Substitutions in an Antibody Fv Modelled Against a DUF306 Protein

The target was a DUF306 domain-containing protein from Zavarzinia compransoris: MSHTLAMNQDYPVLPPAEDRHMQRKFVALAATMILTAACESLPAAGGPGLSGTTWQLETLGGQPVPADNIPTLAIAEDGRVSGFAGCNRYMGGTTIAGDKLSFTQMASTRMACLNVTIELDYLASLENVAAYRIEDGRLSLIDAVGHVLSTYRPGA

The starting Fv, numbered sequentially along its heavy (HC) and light (LC) chains, was: VH: EVQLLESGGGLVQPGGSLRLSCAASGFTFSSYSMSWVRQAPGKGLEWVSAISSSGSYTYYADSVKGRFTISRDNSKNTLYLQMNSLRAEDTAVYYCVKDLDKSKIIRFSDFDSWGRGTTVTVSS VL: QSVLTQPPSVSEAPGQRVTIACSGSSSNIGENEVSWYQQLPGKAPTLLIYYSDKRPSGVSDRFSGSKSGTSASLAISGLQSEDEADYYCAADDLSLLAAVFGGGTKVTVL

A model of the two together, with the target as the first chain:
Amino acid sequence: MSHTLAMNQDYPVLPPAEDRHMQRKFVALAATMILTAACESLPAAGGPGLSGTTWQLETLGGQPVPADNIPTLAIAEDGRVSGFAGCNRYMGGTTIAGDKLSFTQMASTRMACLNVTIELDYLASLENVAAYRIEDGRLSLIDAVGHVLSTYRPGA
Amino acid sequence: EVQLLESGGGLVQPGGSLRLSCAASGFTFSSYSMSWVRQAPGKGLEWVSAISSSGSYTYYADSVKGRFTISRDNSKNTLYLQMNSLRAEDTAVYYCVKDLDKSKIIRFSDFDSWGRGTTVTVSS
Amino acid sequence: QSVLTQPPSVSEAPGQRVTIACSGSSSNIGENEVSWYQQLPGKAPTLLIYYSDKRPSGVSDRFSGSKSGTSASLAISGLQSEDEADYYCAADDLSLLAAVFGGGTKVTVL
Repeated sequence: MSHTLAMNQDYPVLPPAEDRHMQRKFVALAATMILTAACESLPAAGGPGLSGTTWQLETLGGQPVPADNIPTLAIAEDGRVSGFAGCNRYMGGTTIAGDKLSFTQMASTRMACLNVTIELDYLASLENVAAYRIEDGRLSLIDAVGHVLSTYRPGA
Repeated sequence: EVQLLESGGGLVQPGGSLRLSCAASGFTFSSYSMSWVRQAPGKGLEWVSAISSSGSYTYYADSVKGRFTISRDNSKNTLYLQMNSLRAEDTAVYYCVKDLDKSKIIRFSDFDSWGRGTTVTVSS
Repeated sequence: QSVLTQPPSVSEAPGQRVTIACSGSSSNIGENEVSWYQQLPGKAPTLLIYYSDKRPSGVSDRFSGSKSGTSASLAISGLQSEDEADYYCAADDLSLLAAVFGGGTKVTVL
């Protein structure tokens, strides 16, 4: 985790993960079929895939995100990225292969914003992403050495 | 004091190549995105290319895509523009410019420091 | 043709006020702050206004900027002969993934 990703001790309003459907699918598959190689789950009841929602940032660098101006992340089926970084919107692309993920060609708008402190650290964290994981409806973005850079809850 | 010193301009025939360099000092070069902006004789300013602070993201004007390559060496505090397949319409003064804000993601304008420029002339 | 539109020239007597309009669209000025550059004859451009209305250190308070909707304006009050220059507006445009400039405005002091 980069030193620049450390957040002030601003506090969280994010709820816990909302859904455990992934656990049930793994248990059911293991018990019934002996086929333990299916890393790809059956469609999860109650949990979106990577492209199924606009993700809302919960933590950055292990610290809870303040309740106002919450950054968002949407990844379209074609790999295009869009979101809100706290004040400015941003966009770009992705390279996705299995659980590997990297962001490409990232850019943001340039509006002057008062009282928004998270934006630069959030946008900087995206450069370091190398993988993702979805568990219990929560998205984690992970760097090349396995550190969790950020976590998100699903949007409404 | 920020200084940006361009070099590598000159006279070249159409289809030729040049590599521009920009030596930077007086600021933490690796913290800022950089751009090249050009100005044809008697014309206005045209943004050419940008590169993010780490070099991970690069962007090009449509007029130069596929022919120009922006790069940087943060250990040498130097920005580069490799220009291939040059055309008469690439004739311009080329300015190295520094973005105002620190950012790991690119923002394309707000250039708080400009070099003095280096002249590229593409002529038979 | 420039993406941002500026008048090609404006003229006024010394001591007067000039304004320079800069028109854009929702993909540039509409969602980005505007910068302005002064280019004295034979010189490189220099930053005059950033974030639409802020002046770098050393820039006279005779220069002011504003933006509204998809348009921006630069004002020069107390016009002086040393203000004769070309003035350019610029903004980011994420639909183009580029910086965009206006075509420039030549200010003449009569």

All structures and binding effects were computed rather than measured, and may be mistaken.

Trial 1 changed HC Tyr57 to Trp, with the starting Fv as the template. The tyrosine, in CDR-H2, had packed against target Thr104, Gln105 and Met106. When the substitution was applied, predicted binding stayed about the same, and the template was kept. The indole hydrogen-bonded to the target's Phe103 backbone and reached Leu126 and Glu127. However, the pose shifted, and HC Tyr59 and HC Ser109 each lost a hydrogen bond, perhaps cancelling the gain.

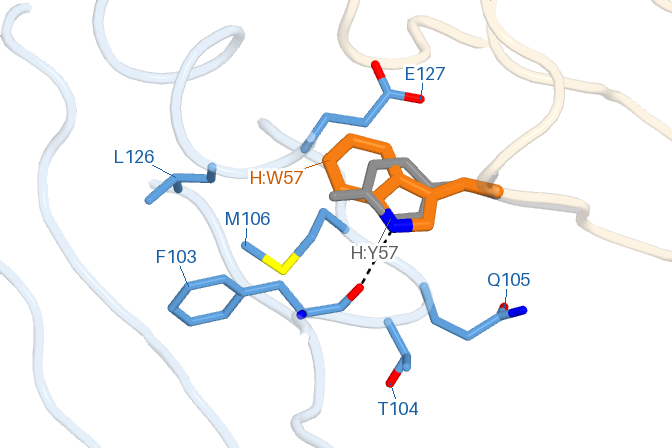
HC Tyr57 to Trp near target Phe103, Met106, Leu126 and Glu127, with the old side chain gray, the new one orange and target residues blue. Dashes in these pictures mark polar contacts in a single prediction; the text goes by what most predictions agree on, which may be fewer bonds.

Trial 2 changed LC Glu33 to Leu and LC Leu94 to Glu. The glutamate, in CDR-L1, had contacted target Met111 and hydrogen-bonded to the backbone of Arg110 and Ala112. The leucine, in CDR-L3, had rested on target Met91 and Ala107 through Thr109. The variant was predicted to bind far more loosely and was discarded. No reliable complex emerged. Removing a polar partner and placing a charge on a largely nonpolar patch could each have contributed.

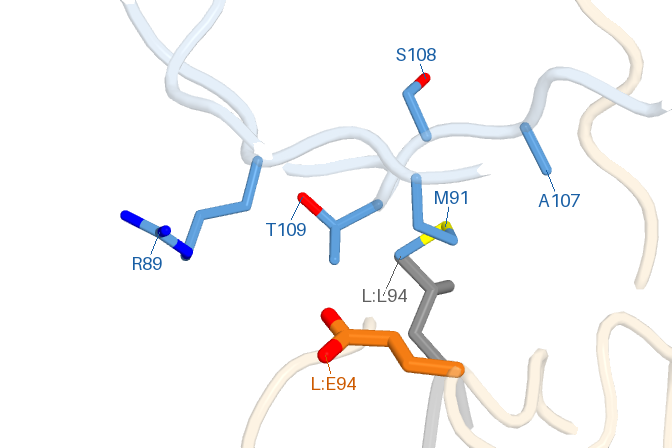
LC Leu94 to Glu near target Arg89, Met91 and Ala107 through Thr109.

Trial 3 changed LC Asn32 to Pro. The asparagine had packed on target Thr109 and hydrogen-bonded to the Arg110 backbone. Computed affinity went down, and the template stood. Proline made no lasting contact, the pose moved, and several HC contacts disappeared. Proline cannot donate a hydrogen bond and restricts the backbone, so it probably both removed an anchor and disturbed CDR-L1.

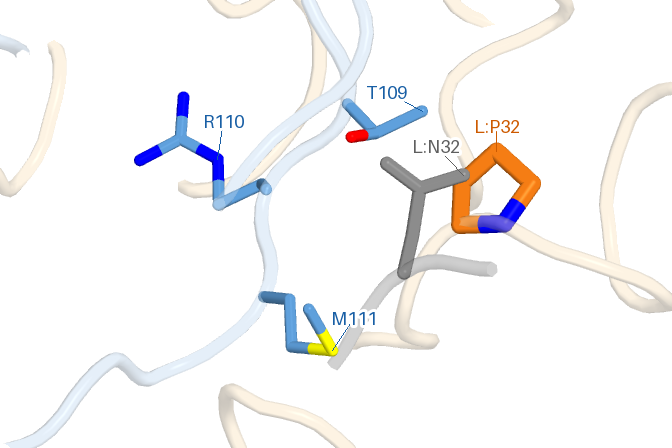
LC Asn32 to Pro near target Thr109, Arg110 and Met111.

Trial 4 changed HC Thr58 to Lys and HC Asp99 to Trp. The threonine's backbone had hydrogen-bonded to target Gln105, and the aspartate, in CDR-H3, had formed a salt bridge with target Arg110. Introducing the pair was predicted to lower binding greatly, and it was set aside. The model found no dependable pose. Replacing a small counter-charge with a bulky ring was a plausible cause, although the lysine was not tested separately.

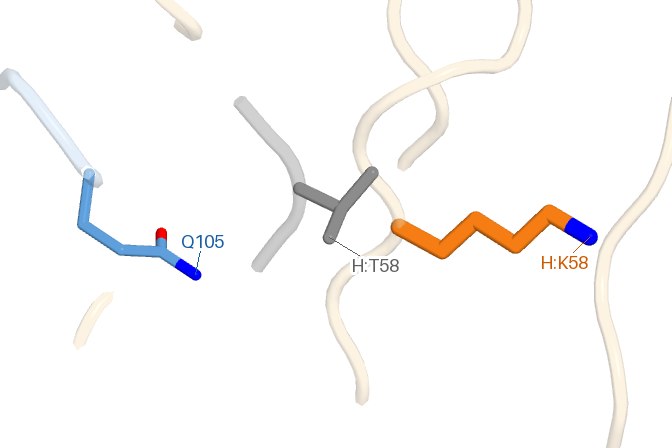
HC Thr58 to Lys near target Gln105.

Trial 5 changed HC Ser54 to Lys and LC Glu31 to Ser. The serine had hydrogen-bonded to target Glu127, while the glutamate had paired with target Arg89 and packed on Thr109. The expected effect on affinity was strongly detrimental, and neither was retained. The Fv could not be placed with confidence. Serine could not preserve the salt bridge, and any attraction between the lysine and target Glu127 apparently did not compensate.

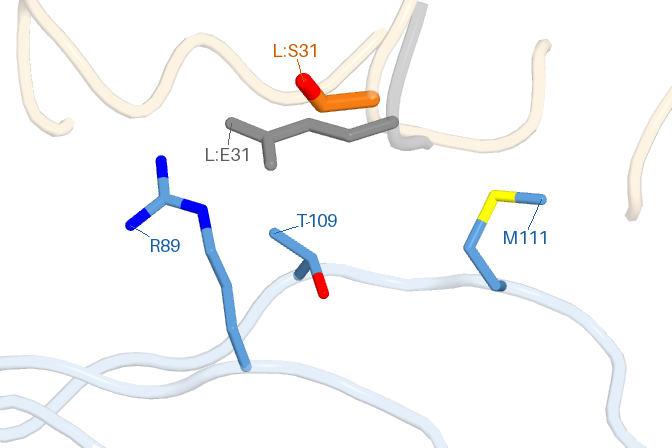
LC Glu31 to Ser near target Arg89, Thr109 and Met111.

Trial 6 changed LC Glu33 to Phe, at the position facing target Arg110 through Ala112. With this substitution, predicted binding weakened greatly, and the template remained. No convincing pose was obtained. A rigid, nonpolar ring probably suited this stretch of exposed target backbone poorly, since it added bulk and removed a hydrogen-bond acceptor.

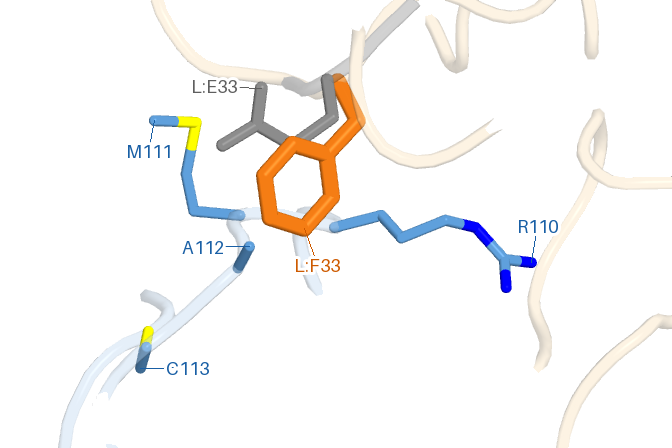
LC Glu33 to Phe near target Arg110 through Cys113.

Trial 7 changed HC Ser54 to Leu and LC Glu33 to Asp. The serine had hydrogen-bonded to target Glu127, and the glutamate had lain along target Arg110 through Ala112. This variant was predicted to bind more tightly and became the template. The leucine packed on target Glu127, and the aspartate kept both hydrogen bonds to the target backbone. In a shifted pose, HC Tyr57 reached target Glu127 and LC Tyr51 reached target Met111. The shorter acid may have let the loop settle closer, but either substitution could have supplied the gain.

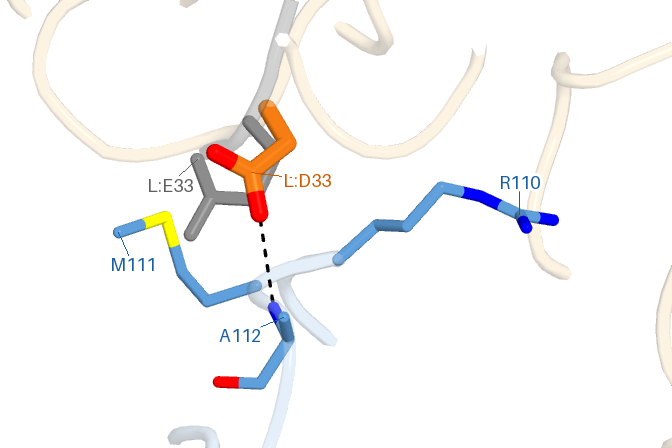
LC Glu33 to Asp near target Arg110, Met111 and Ala112.

Trial 8 changed HC Phe108 to Tyr and LC Asp33 to Thr. The phenylalanine had packed on target Ala107, and the aspartate had bonded to the backbone of target Arg110 and Ala112. Computed affinity fell steeply, and the pair was rejected. The tyrosine left target Ala107 and only grazed Arg110, while the threonine lacked the hydrogen bond to Ala112. The pose also shifted, weakening the packing of LC Tyr51. Any of these losses may have mattered.

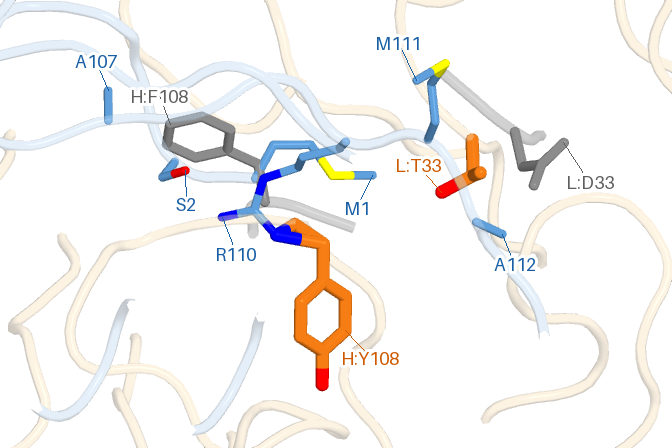
LC Asp33 to Thr and HC Phe108 to Tyr near target Ala107 and Arg110 through Ala112.

Trial 9 changed HC Asp101 to Trp and LC Tyr51 to Phe. The aspartate had formed a salt bridge with target Arg110, and the tyrosine, in CDR-L2, had covered target Arg110 through Ala112. Introducing both was expected to lower binding severely, so the template was kept. No trustworthy complex was modelled. Exchanging an acid for an indole seemed more disruptive than deleting a hydroxyl, but the trial could not separate them.

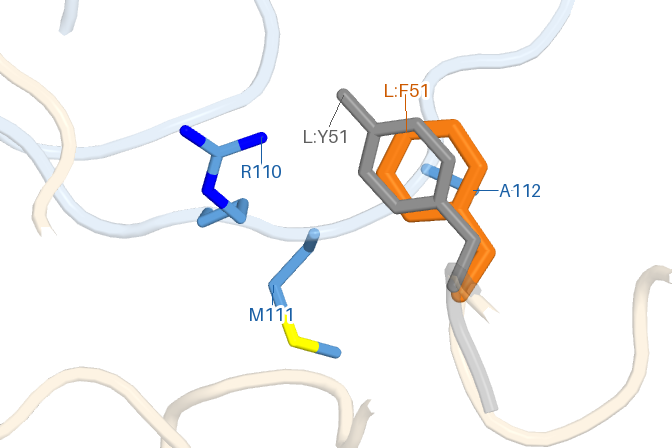
LC Tyr51 to Phe near target Arg110, Met111 and Ala112.

Trial 10 changed LC Asp33 to Trp. The aspartate had touched target Met111 and bonded to the backbone on either side. The predicted effect on affinity was highly detrimental, and the aspartate stayed. As with phenylalanine, no reliable pose resulted, reinforcing the inference that this site did not accommodate aromatic bulk.

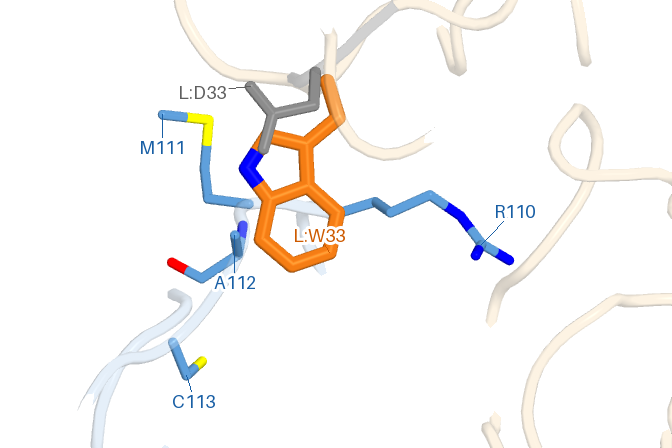
LC Asp33 to Trp near target Arg110 through Cys113.

Trial 11 changed HC Asp101 to Ala, at one of the salt bridges to target Arg110. Once this was applied, modelled binding weakened, and the template was unchanged. Alanine barely reached the arginine. Because no bulk was added, the result suggested that the carboxylate itself was useful.

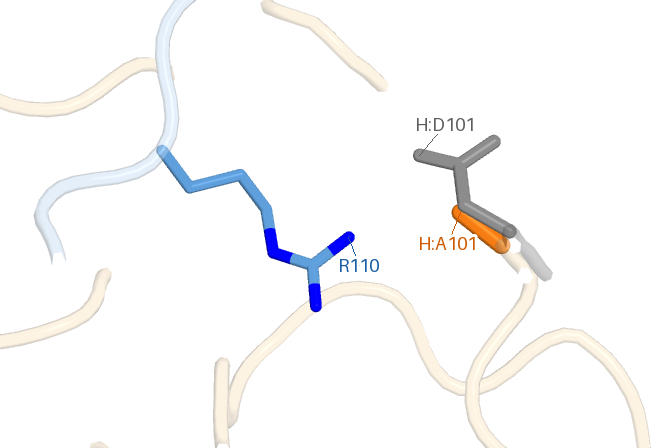
HC Asp101 to Ala near target Arg110.

Trial 12 changed HC Ser53 to Ala and LC Asp92 to Ser. The original serine had made no steady contact, whereas the aspartate had formed another salt bridge with target Arg110. The variant was predicted to bind far more tightly and became the template. The new residues only brushed the target, HC Ala53 at Glu127 and LC Ser92 at Ser108. Elsewhere, HC Gly55, HC Asp101 and HC Ser103 gained contacts with target Glu127, Leu120 and Leu123, respectively, all helical residues. The benefit was therefore probably indirect, perhaps through loop adjustment or less crowding of acids around the arginine, and could not be assigned to either substitution.

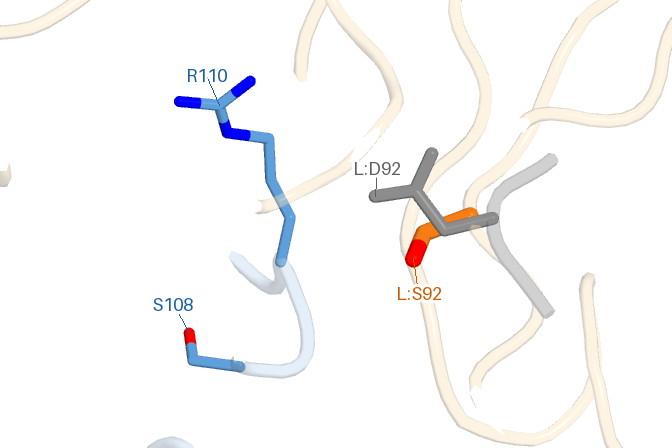
LC Asp92 to Ser near target Ser108 and Arg110.

Trial 13 changed HC Tyr57 to Trp. In this template, the tyrosine had packed on target Phe103 through Met106 and on Glu127, to whose backbone it also hydrogen-bonded. Computed affinity went up, and the variant became the template. Tryptophan kept that packing, added target Leu126, and hydrogen-bonded to the Phe103 backbone instead. Unlike in trial 1, the pose held and no neighbouring contacts were lost. The intervening substitutions had probably positioned CDR-H2 to accept the larger ring between the target's strand and helix.

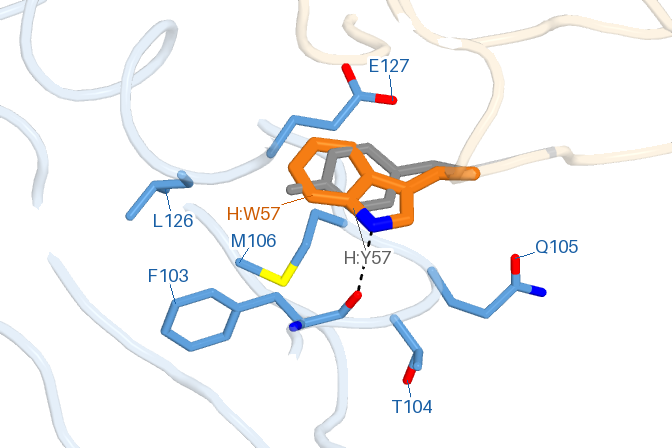
HC Tyr57 to Trp near target Phe103 through Met106, Leu126 and Glu127.

Trial 14 changed HC Phe108 to Met. The ring had rested on target Ala107. Introducing methionine was predicted to lower binding, and it was not adopted. Like tyrosine earlier, it left target Ala107 and scarcely touched Arg110, and HC Ser109 lost its hydrogen bond to that arginine. The fit thus seemed to depend on the shape of phenylalanine as well as its hydrophobicity.

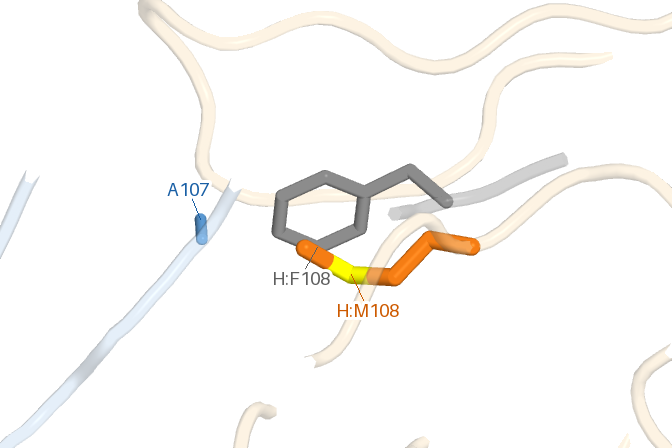
HC Phe108 to Met near target Ala107.

Trial 15 changed HC Tyr59 to Ser and HC Ser103 to Val. The tyrosine had packed on target Gln105 and Ala107 and hydrogen-bonded to the Gln105 backbone. The serine had touched target Leu123 and shared a backbone hydrogen bond with Ala124. The expected effect on affinity was strongly detrimental, and both were discarded. The new serine, probably too short, made no stable contact, and the valine packed on target Leu120 instead. The pose moved and CDR-H2 lost hydrogen bonds to target Glu127, though the two effects were not separable.

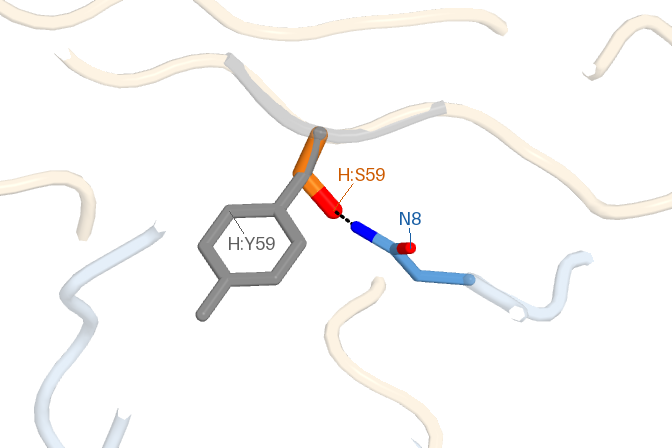
HC Tyr59 to Ser, shown with target Asn8.

Trial 16 changed HC Arg107 to Asp. The arginine had formed a salt bridge with target Glu119 and packed on Ser108 and Arg110, despite the latter's like charge. With the substitution applied, predicted binding weakened markedly, and the template stood. Aspartate did pair with target Arg110, but the Glu119 bridge vanished, and HC Trp57 and HC Tyr59 lost contacts. A long cation linking the target's loop and helix was apparently worth more than another acid.

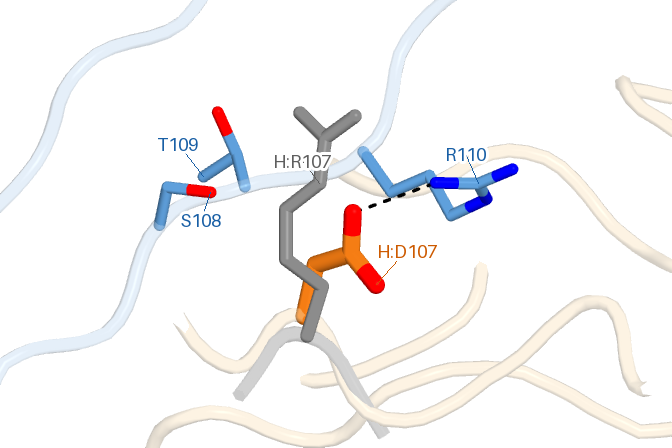
HC Arg107 to Asp near target Ser108, Thr109 and Arg110.

Trial 17 changed HC Ser109 to Gln and LC Asp33 to Asn. Both had made backbone hydrogen bonds with target Arg110, and the aspartate had also bonded to Ala112. The variant was predicted to bind far more loosely and was rejected. The glutamine merely packed on target Arg110, the asparagine traded the Ala112 bond for another to Arg110, and HC Phe108 left target Ala107. Added bulk, lost charge or both may have been responsible.

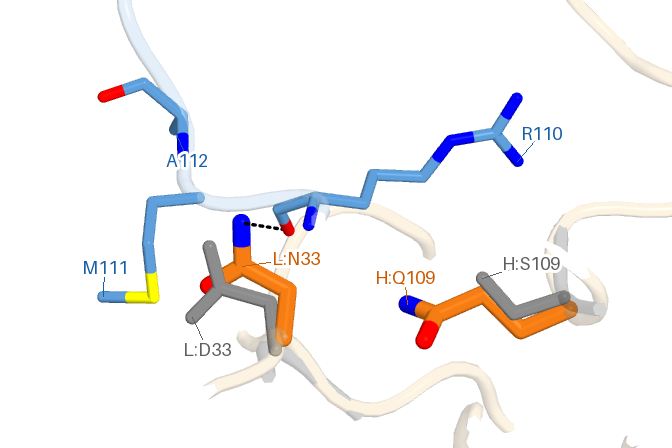
LC Asp33 to Asn and HC Ser109 to Gln near target Arg110, Met111 and Ala112.

The best design was therefore the template from trial 13, carrying HC Ser53 to Ala, HC Ser54 to Leu, HC Tyr57 to Trp, LC Glu33 to Asp and LC Asp92 to Ser. Its interface was modelled with confidence, and its predicted binding far exceeded that of the starting Fv.

Its sequence was: VH: EVQLLESGGGLVQPGGSLRLSCAASGFTFSSYSMSWVRQAPGKGLEWVSAISALGSWTYYADSVKGRFTISRDNSKNTLYLQMNSLRAEDTAVYYCVKDLDKSKIIRFSDFDSWGRGTTVTVSS VL: QSVLTQPPSVSEAPGQRVTIACSGSSSNIGENDVSWYQQLPGKAPTLLIYYSDKRPSGVSDRFSGSKSGTSASLAISGLQSEDEADYYCAASDLSLLAAVFGGGTKVTVL

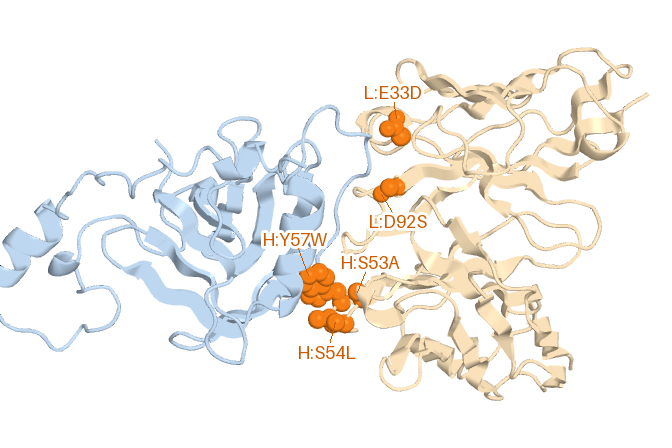
The final complex, with the target pale blue, the binder pale orange and the substituted side chains as orange spheres.

Overall, the predictions favored a binder that gripped the target's loop around Arg110 together with the helix from Glu119 to Glu127. Acids at HC 99, 101 and 110 met the target's arginine, although the one at LC 92 was dispensable. The target's loop backbone was best served by LC Asn32 and a small acid at LC 33, while LC Glu31 paired with target Arg89 and HC Arg107 with target Glu119. Packing came from HC Phe108, HC Tyr59, HC Ile105, LC Tyr51 and LC Leu94, and from HC Trp57 once its surroundings suited it.

The predictions disfavored aromatic bulk at LC 33, proline at LC 32, alanine at HC 101, methionine at HC 108 and charge reversal at HC 107. Other losses came from paired substitutions and were weaker evidence against any single residue.